# Shaping a nanobody against a thioesterase domain protein

The target, a thioesterase domain-containing protein from Actinomycetota: MVESSTVDFGFSTEVKVRFAETDAQGIAHHAVYLVWFEVARIEYLARFRGGYPALQAEGIEALTLDANVSFRAPARFDDRLVISARCGDVRGARFRFDYRVERNGELIAEGWTGHACADASTLKPTRVPVWLVEAISEVEG

The starting nanobody: QVQLQESGGGLVQPGGSLRLSCAASGSVSRIVSMGWYRQPPGKQREWVATIYRKGKLDYADSVKGRFAISRDNAKNTVYLQMNDLKPEDTAVYYCNATMRSGSSWGQGTQVTVSS

Folding the sequences together gives this model.
């Protein structure tokens, strides 16, 4: 029996590749994937008290610390892409998102972003709020 | 898919009360939580209250003590009882249902608190 060890995603959203996101050959610029990751992350978190605005209301900033993108196939103008996201490894102030970008089931790109919660006034690390940890746990199992 | 239908909005004087209703249909077994958001005129949509599948209730600080969220599981309906309404409660109120795969939104119901 071969068990899949790939990341299991429950959440996804769609983007459509815009003309401004492509080069002269209609191929999406590599940096745009980070924007697509952000779209999925914002929508993922928006399910929990509205997401980033709720953190902001508690005086918390969620900082992006690092990012990784692995490119598997080109995305082209007007493609409809499914961006899947999951949040794991919530530890103290830190959390991580993993992503897959697909077109009609074909893997286009995958990657991750690393984040930390910080006090908005001091920028020192602060714990991910319990309500957010619990909300993520409810959807990630 | 989950479909949501709000009702109960309207015009009310300061200090008055309204009860909003949100009926869920479709794949309701997938719902992890339901709640209410509101969008005041010219402002971003903000969270108001949530009720979780197991019954835990959660409220924004601005509405604690004045608003109460409740659920009738037999009708797949969530209610928001709004008491002691103030002009700053004026907003379009949206029902939301959260699932592992995403969320569903109602069309919104207008609440106007005005003398």

The target site combines helical residues (Ala46, Arg47 and several from Trp131 to Glu140), loop residues Asp8 to Phe11 and Phe48 to Gly50, and Ser12 on a strand. The nanobody meets it with its framework and its three binding loops, CDR1 to CDR3. Numbering is sequential along each chain, not by an antibody scheme.

Every structure and outcome here is computed, not measured. Each mutant carries swaps in the nanobody and is compared with the parent sequence, the best design so far.

## Facing target Arg47 and Arg49

Problem: Binder Thr98 rests against target Arg47 and hydrogen-bonds to its backbone. Does swapping threonine 98 to tyrosine give a binder at least as good as the parent sequence?

Solution: No, it is predicted to fall short. Tyrosine touches target Ala46 and Arg47 and bonds to the Ala46 backbone, but the nanobody shifts, and its Met99 and Arg100 lose their backbone bonds to Arg47. The ring is probably too bulky.

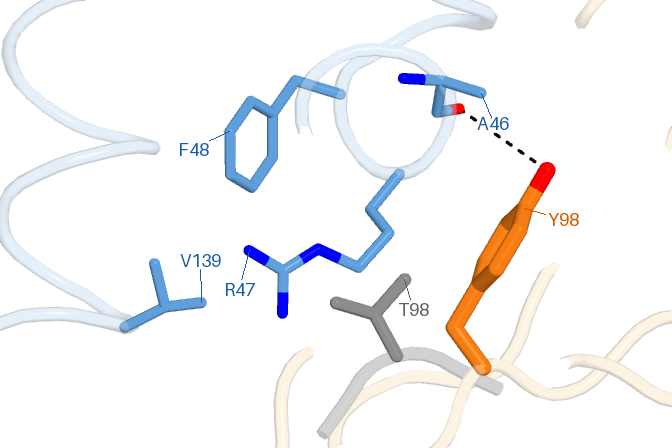
Threonine 98 (gray) to tyrosine (orange), with target Ala46, Arg47, Phe48 and Val139 in blue. Dashes in these pictures mark polar contacts in a single prediction; the description keeps to bonds found in a majority of the models.

Problem: Binder Asp58 forms a salt bridge with target Arg49. Does aspartate 58 to glutamate improve the fit?

Solution: Yes, predicted binding improves, and this mutant becomes the parent sequence. The bridge persists, while binder Arg100 gains a bond to the target's Asp8 backbone and contact with Val139. The longer acid may reach its partner more comfortably.

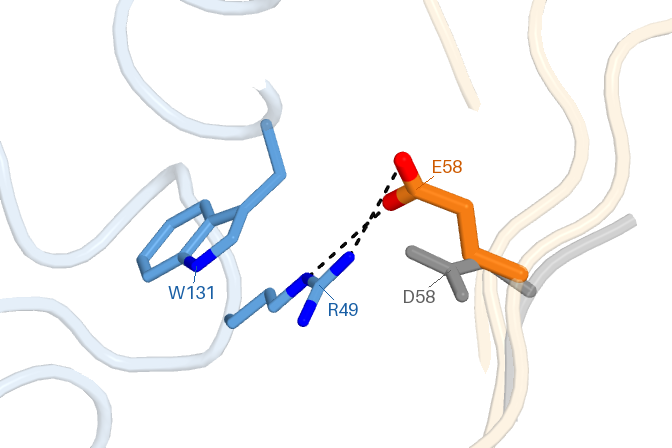
Aspartate 58 to glutamate, with target Arg49 and Trp131.

Problem: Binder Thr98 lies against target Arg47. Is threonine 98 to arginine good or bad for binding?

Solution: Very bad, by prediction. No reliable binding arrangement emerges, plausibly because a long, positive side chain suits neither the space nor the neighboring target arginine.

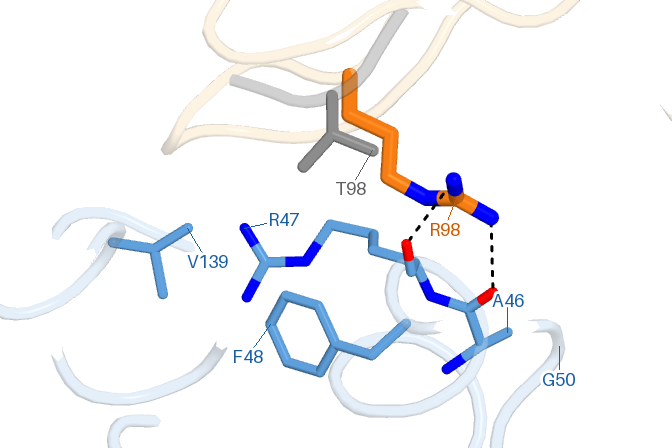
Threonine 98 to arginine, with target Ala46, Arg47 and Phe48.

## CDR3 and the target loop around Gly10

Problem: Binder Ser101 only grazes target Gly10, Phe11, Ser12 and Arg47. Does serine 101 to asparagine at least match the parent sequence?

Solution: No, it is predicted to bind worse. Asparagine stays just as peripheral, but binder Arg100 loses its hold on target Asp8 and Gly10. The cost may be indirect, through the loop's shape.

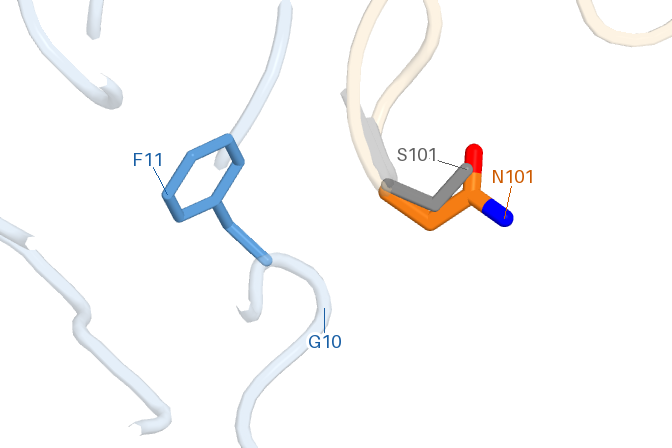
Serine 101 to asparagine, with target Gly10 and Phe11.

Problem: Binder Arg100 pairs with target Asp8 and contacts Gly10, Arg47 and Val139, while binder Thr98 meets Arg47 and Ser101 skims the surface. Do threonine 98 to asparagine, arginine 100 to glycine and serine 101 to aspartate together improve complementarity?

Solution: No, predicted binding is far worse, with no convincing complex. Losing arginine's many contacts is a plausible cause, but the swaps cannot be judged separately.

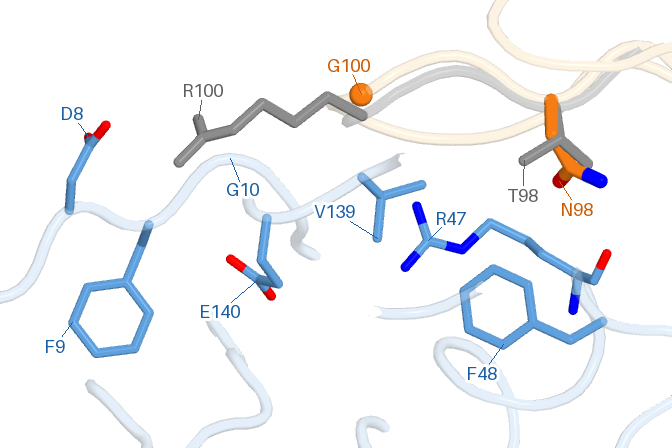
Arginine 100 to glycine and threonine 98 to asparagine, overlaid on the parent's pose, with target Asp8, Gly10, Arg47 and Val139.

Problem: Binder Gly102 lightly brushes target Phe11 and Arg47. Good or bad for binding: glycine 102 to tyrosine?

Solution: Bad, by a large predicted margin. The nanobody cannot be placed with confidence. The loop may need glycine's flexibility, or lack room for a ring.

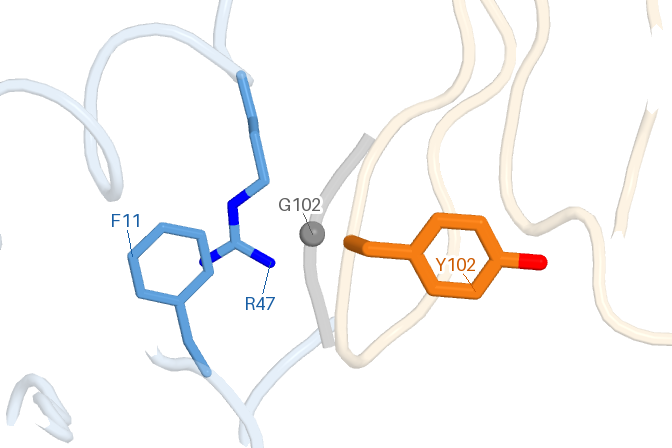
Glycine 102 to tyrosine, with target Phe11 and Arg47.

Problem: Binder Ser101 makes only glancing contact around target Gly10. Does serine 101 to glycine hold the level of the parent sequence?

Solution: No, modelled binding is worse. The contacts are essentially unchanged and do not explain the drop.

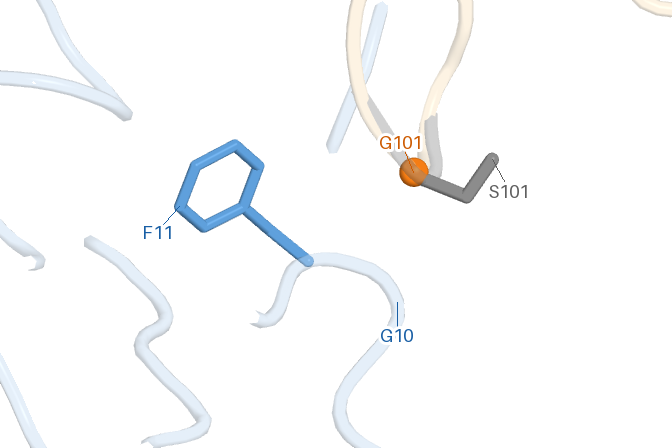
Serine 101 to glycine, with target Gly10 and Phe11.

Problem: Binder Met99 hydrogen-bonds to target Arg47 through its own backbone. Does methionine 99 to leucine improve the interface?

Solution: No, predicted binding is about the same, and methionine stays. Leucine keeps the bond, which needs no particular side chain. Binder Arg100 loses its links to target Asp8, suggesting that those alone are not decisive.

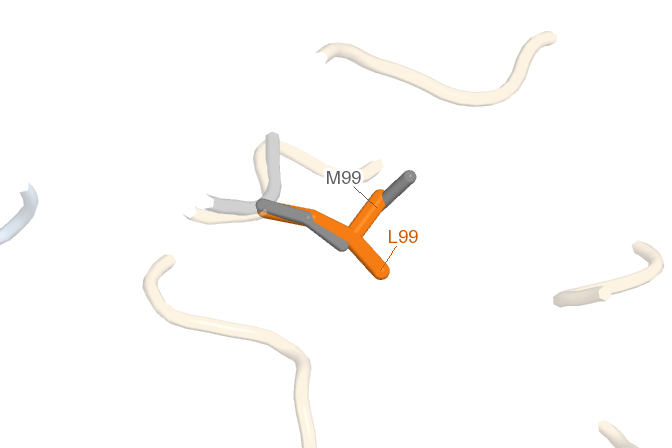
Methionine 99 to leucine, with no target residue near enough to draw.

Problem: Binder Ser101 sits at the fringe of target Gly10, Phe11, Ser12 and Arg47. Is serine 101 to glutamate good or bad?

Solution: Neither, by prediction, so serine stays. Glutamate hardly engages the target either, and binder Arg100 loses its packing against target Val139. The contacts do not reveal why glutamate is tolerated when asparagine and glycine are not.

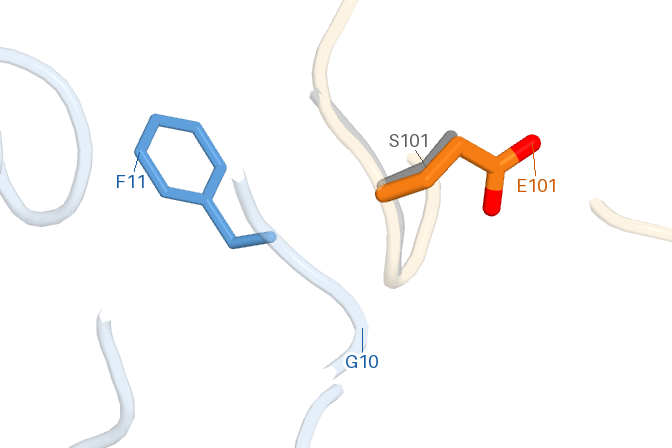
Serine 101 to glutamate, with target Gly10 and Phe11.

Problem: Binder Arg100 spans target Asp8 and Val139, while its neighbors Ser101 and Gly102 touch little. Can a mutant with arginine 100 to phenylalanine, serine 101 to aspartate and glycine 102 to arginine equal the parent sequence?

Solution: No, it is predicted to fall far short and finds no dependable pose. Lost arginine contacts, crowding at position 102, or both could be responsible.

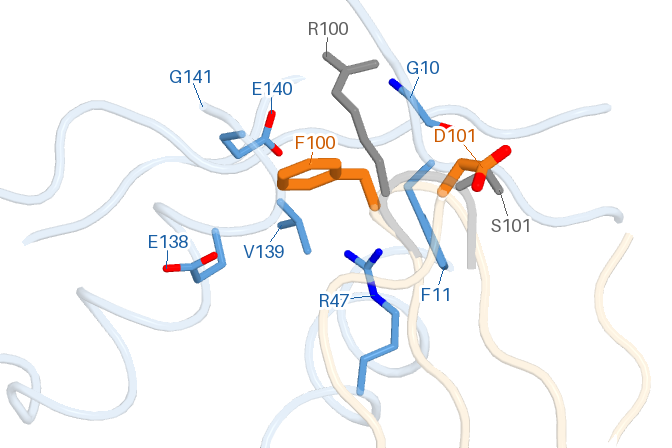
Arginine 100 to phenylalanine and serine 101 to aspartate, overlaid on the parent's pose, with target Gly10, Phe11, Arg47 and Val139.

## Across the three binding loops

Problem: Binder Lys54, Glu58 and Arg100 form salt bridges with target Glu138, Arg49 and Asp8, respectively. Do lysine 54 to phenylalanine, glutamate 58 to aspartate and arginine 100 to leucine improve complementarity?

Solution: No, predicted binding worsens sharply, leaving no trustworthy complex. Two positive residues facing acidic partners turn hydrophobic and an earlier gain is undone, and each change may contribute.

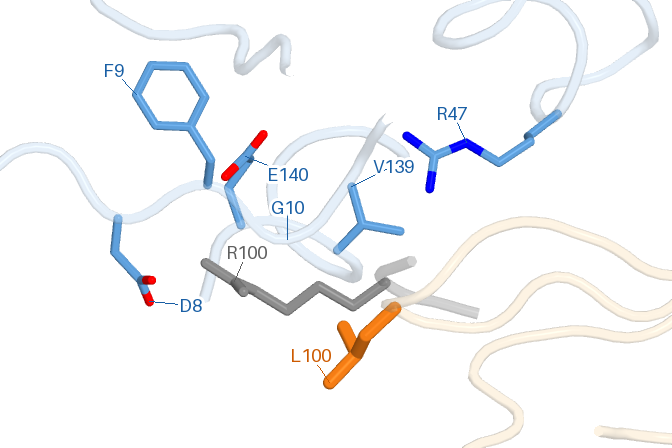
Arginine 100 to leucine, overlaid on the parent's pose, with target Asp8, Gly10, Arg47 and Val139.

Problem: Binder Met34 and Arg53 have no consistent target contact, and binder Ser103 leans on target Arg47. Good or bad: methionine 34 to isoleucine, arginine 53 to lysine and serine 103 to glutamine?

Solution: Good, by prediction, and all three enter the parent sequence. Gln103 still leans on Arg47, and the other two still lack steady contact. The contacts do not explain the gain, and no single swap can claim it.

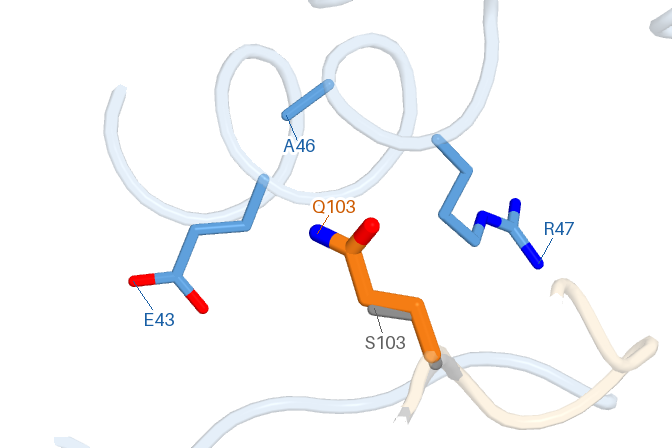
Serine 103 to glutamine, with target Glu43, Ala46 and Arg47.

Problem: Binder Val32 meets target Glu138, binder Arg100 contacts target Gly10, Arg47 and Val139, and binder Ser101 remains peripheral. Do valine 32 to isoleucine, arginine 100 to phenylalanine and serine 101 to threonine keep pace with the parent sequence?

Solution: No, modelled binding is far worse. Phe100 keeps the backbone bond to Arg47 and touches Val139, but its ring cannot replace arginine's hydrogen bond there. Ile32 scarcely reaches Glu138, binder Tyr52 loses contact with that residue, and Thr101 stays marginal. Losing arginine is again a suspect, though never tested alone.

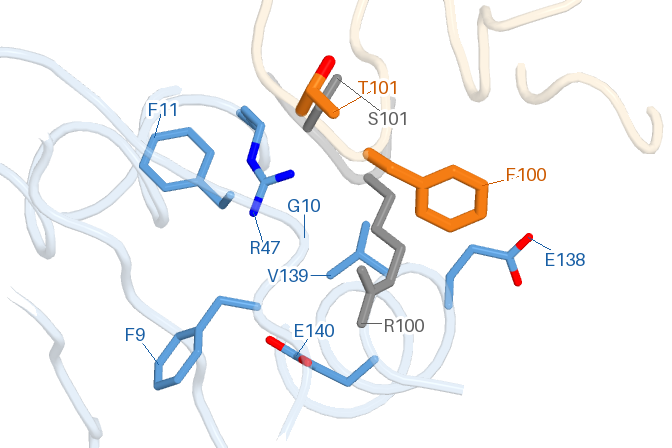
Arginine 100 to phenylalanine and serine 101 to threonine, with target Gly10, Arg47, Glu138 and Val139.

## Against the target helices

Problem: Binder Thr98 contacts target Arg47 and, in this parent sequence, bonds to its backbone. Does threonine 98 to glutamine improve the fit?

Solution: No, predicted binding is much worse, with no settled pose. A longer polar side chain probably fits poorly here even without a charge.

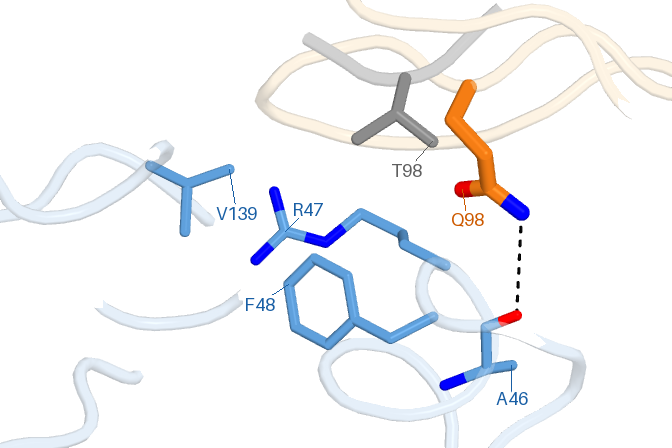
Threonine 98 to glutamine, with target Ala46, Arg47, Phe48 and Val139.

Problem: Binder Thr98 offers target Arg47 both packing and a hydrogen bond. Is threonine 98 to valine good or bad?

Solution: Good: predicted binding improves, and valine joins the parent sequence. The hydrogen bond goes, the packing remains, and binder Val32 gains contact with target Val139. Valine has threonine's branched shape with a methyl in place of the hydroxyl, so a snug nonpolar fit seems to matter more than the bond.

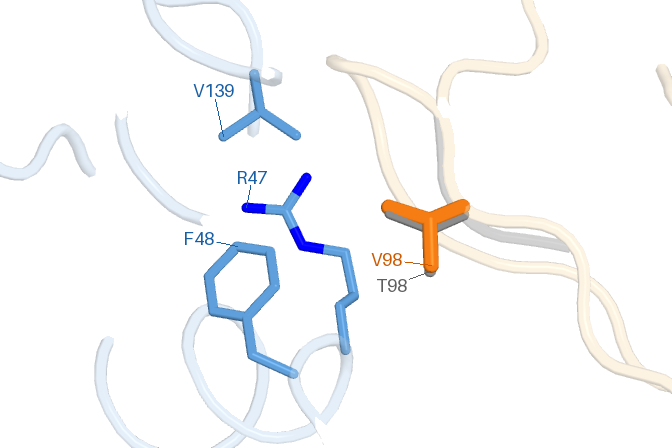
Threonine 98 to valine, with target Arg47, Phe48 and Val139.

Problem: Binder Val98 nestles against target Arg47. Is the valine 98 to aspartate mutant at least as good as the parent sequence?

Solution: No, it is predicted to be far worse, without a credible docking arrangement. Despite the nearby arginine, burying a charge probably costs more than any pairing could repay.

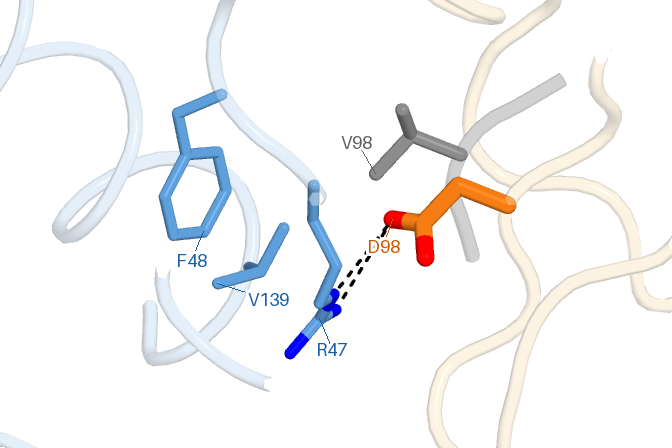
Valine 98 to aspartate, with target Arg47, Phe48 and Val139.

Problem: Binder Tyr52 lies against target Glu138. Does tyrosine 52 to tryptophan improve complementarity?

Solution: No, expected binding is about the same, and tyrosine stays. Tryptophan keeps that contact and reaches target Ala135, but binder Val32 loses target Val139. The gain and loss may cancel.

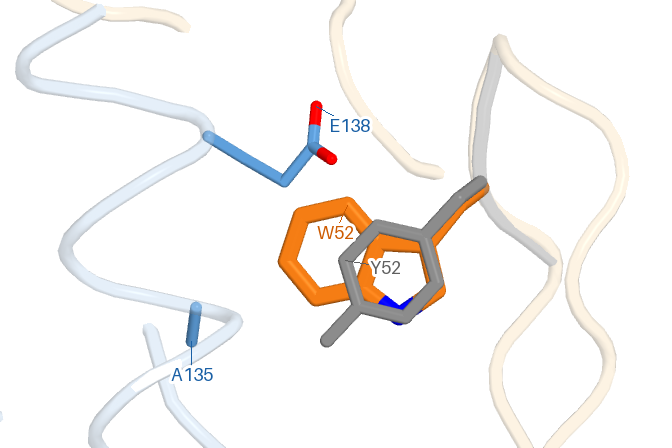
Tyrosine 52 to tryptophan, with target Ala135 and Glu138.

## The whole interface

The best design overall: QVQLQESGGGLVQPGGSLRLSCAASGSVSRIVSIGWYRQPPGKQREWVATIYKKGKLEYADSVKGRFAISRDNAKNTVYLQMNDLKPEDTAVYYCNAVMRSGQSWGQGTQVTVSS

It carries methionine 34 to isoleucine, arginine 53 to lysine, aspartate 58 to glutamate, threonine 98 to valine and serine 103 to glutamine. It is predicted to bind far better than the start, with a confidently modelled interface.

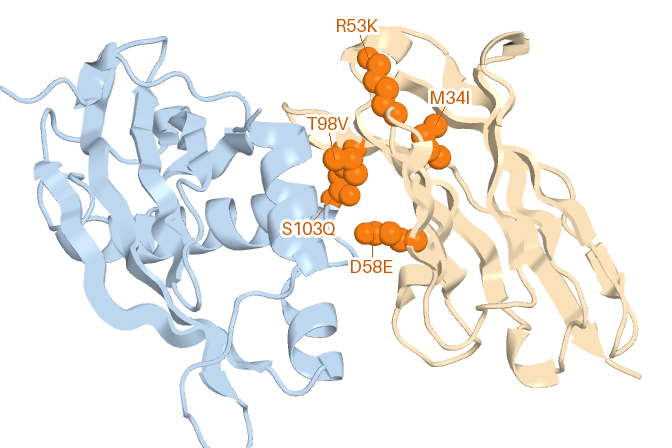
The final complex, with the target pale blue, the binder pale orange and the changed side chains as orange spheres.

The predictions favor a binder that surrounds two target arginines. Target Arg47 takes backbone bonds from binder positions 99 and 100 and packing from Val98 and Gln103, with a compact, nonpolar side chain preferred at 98. Target Arg49 rests against binder Tyr37 and Trp47 and pairs with an acid at 58, preferably glutamate.

They also favor positive charges opposite the target's acids: binder Arg100 reaches target Asp8 and Glu140, and binder Lys56 pairs with target Glu134, although binder Glu58 brings a like charge close by. Target Glu138 is covered by binder Val32 and an aromatic ring at 52.

The predictions argue against bulky, long polar or charged residues at binder position 98, asparagine or glycine at 101, and tyrosine in place of Gly102. Arg100 is best kept, since every mutant lacking it is predicted to bind far worse, though each also carries other swaps.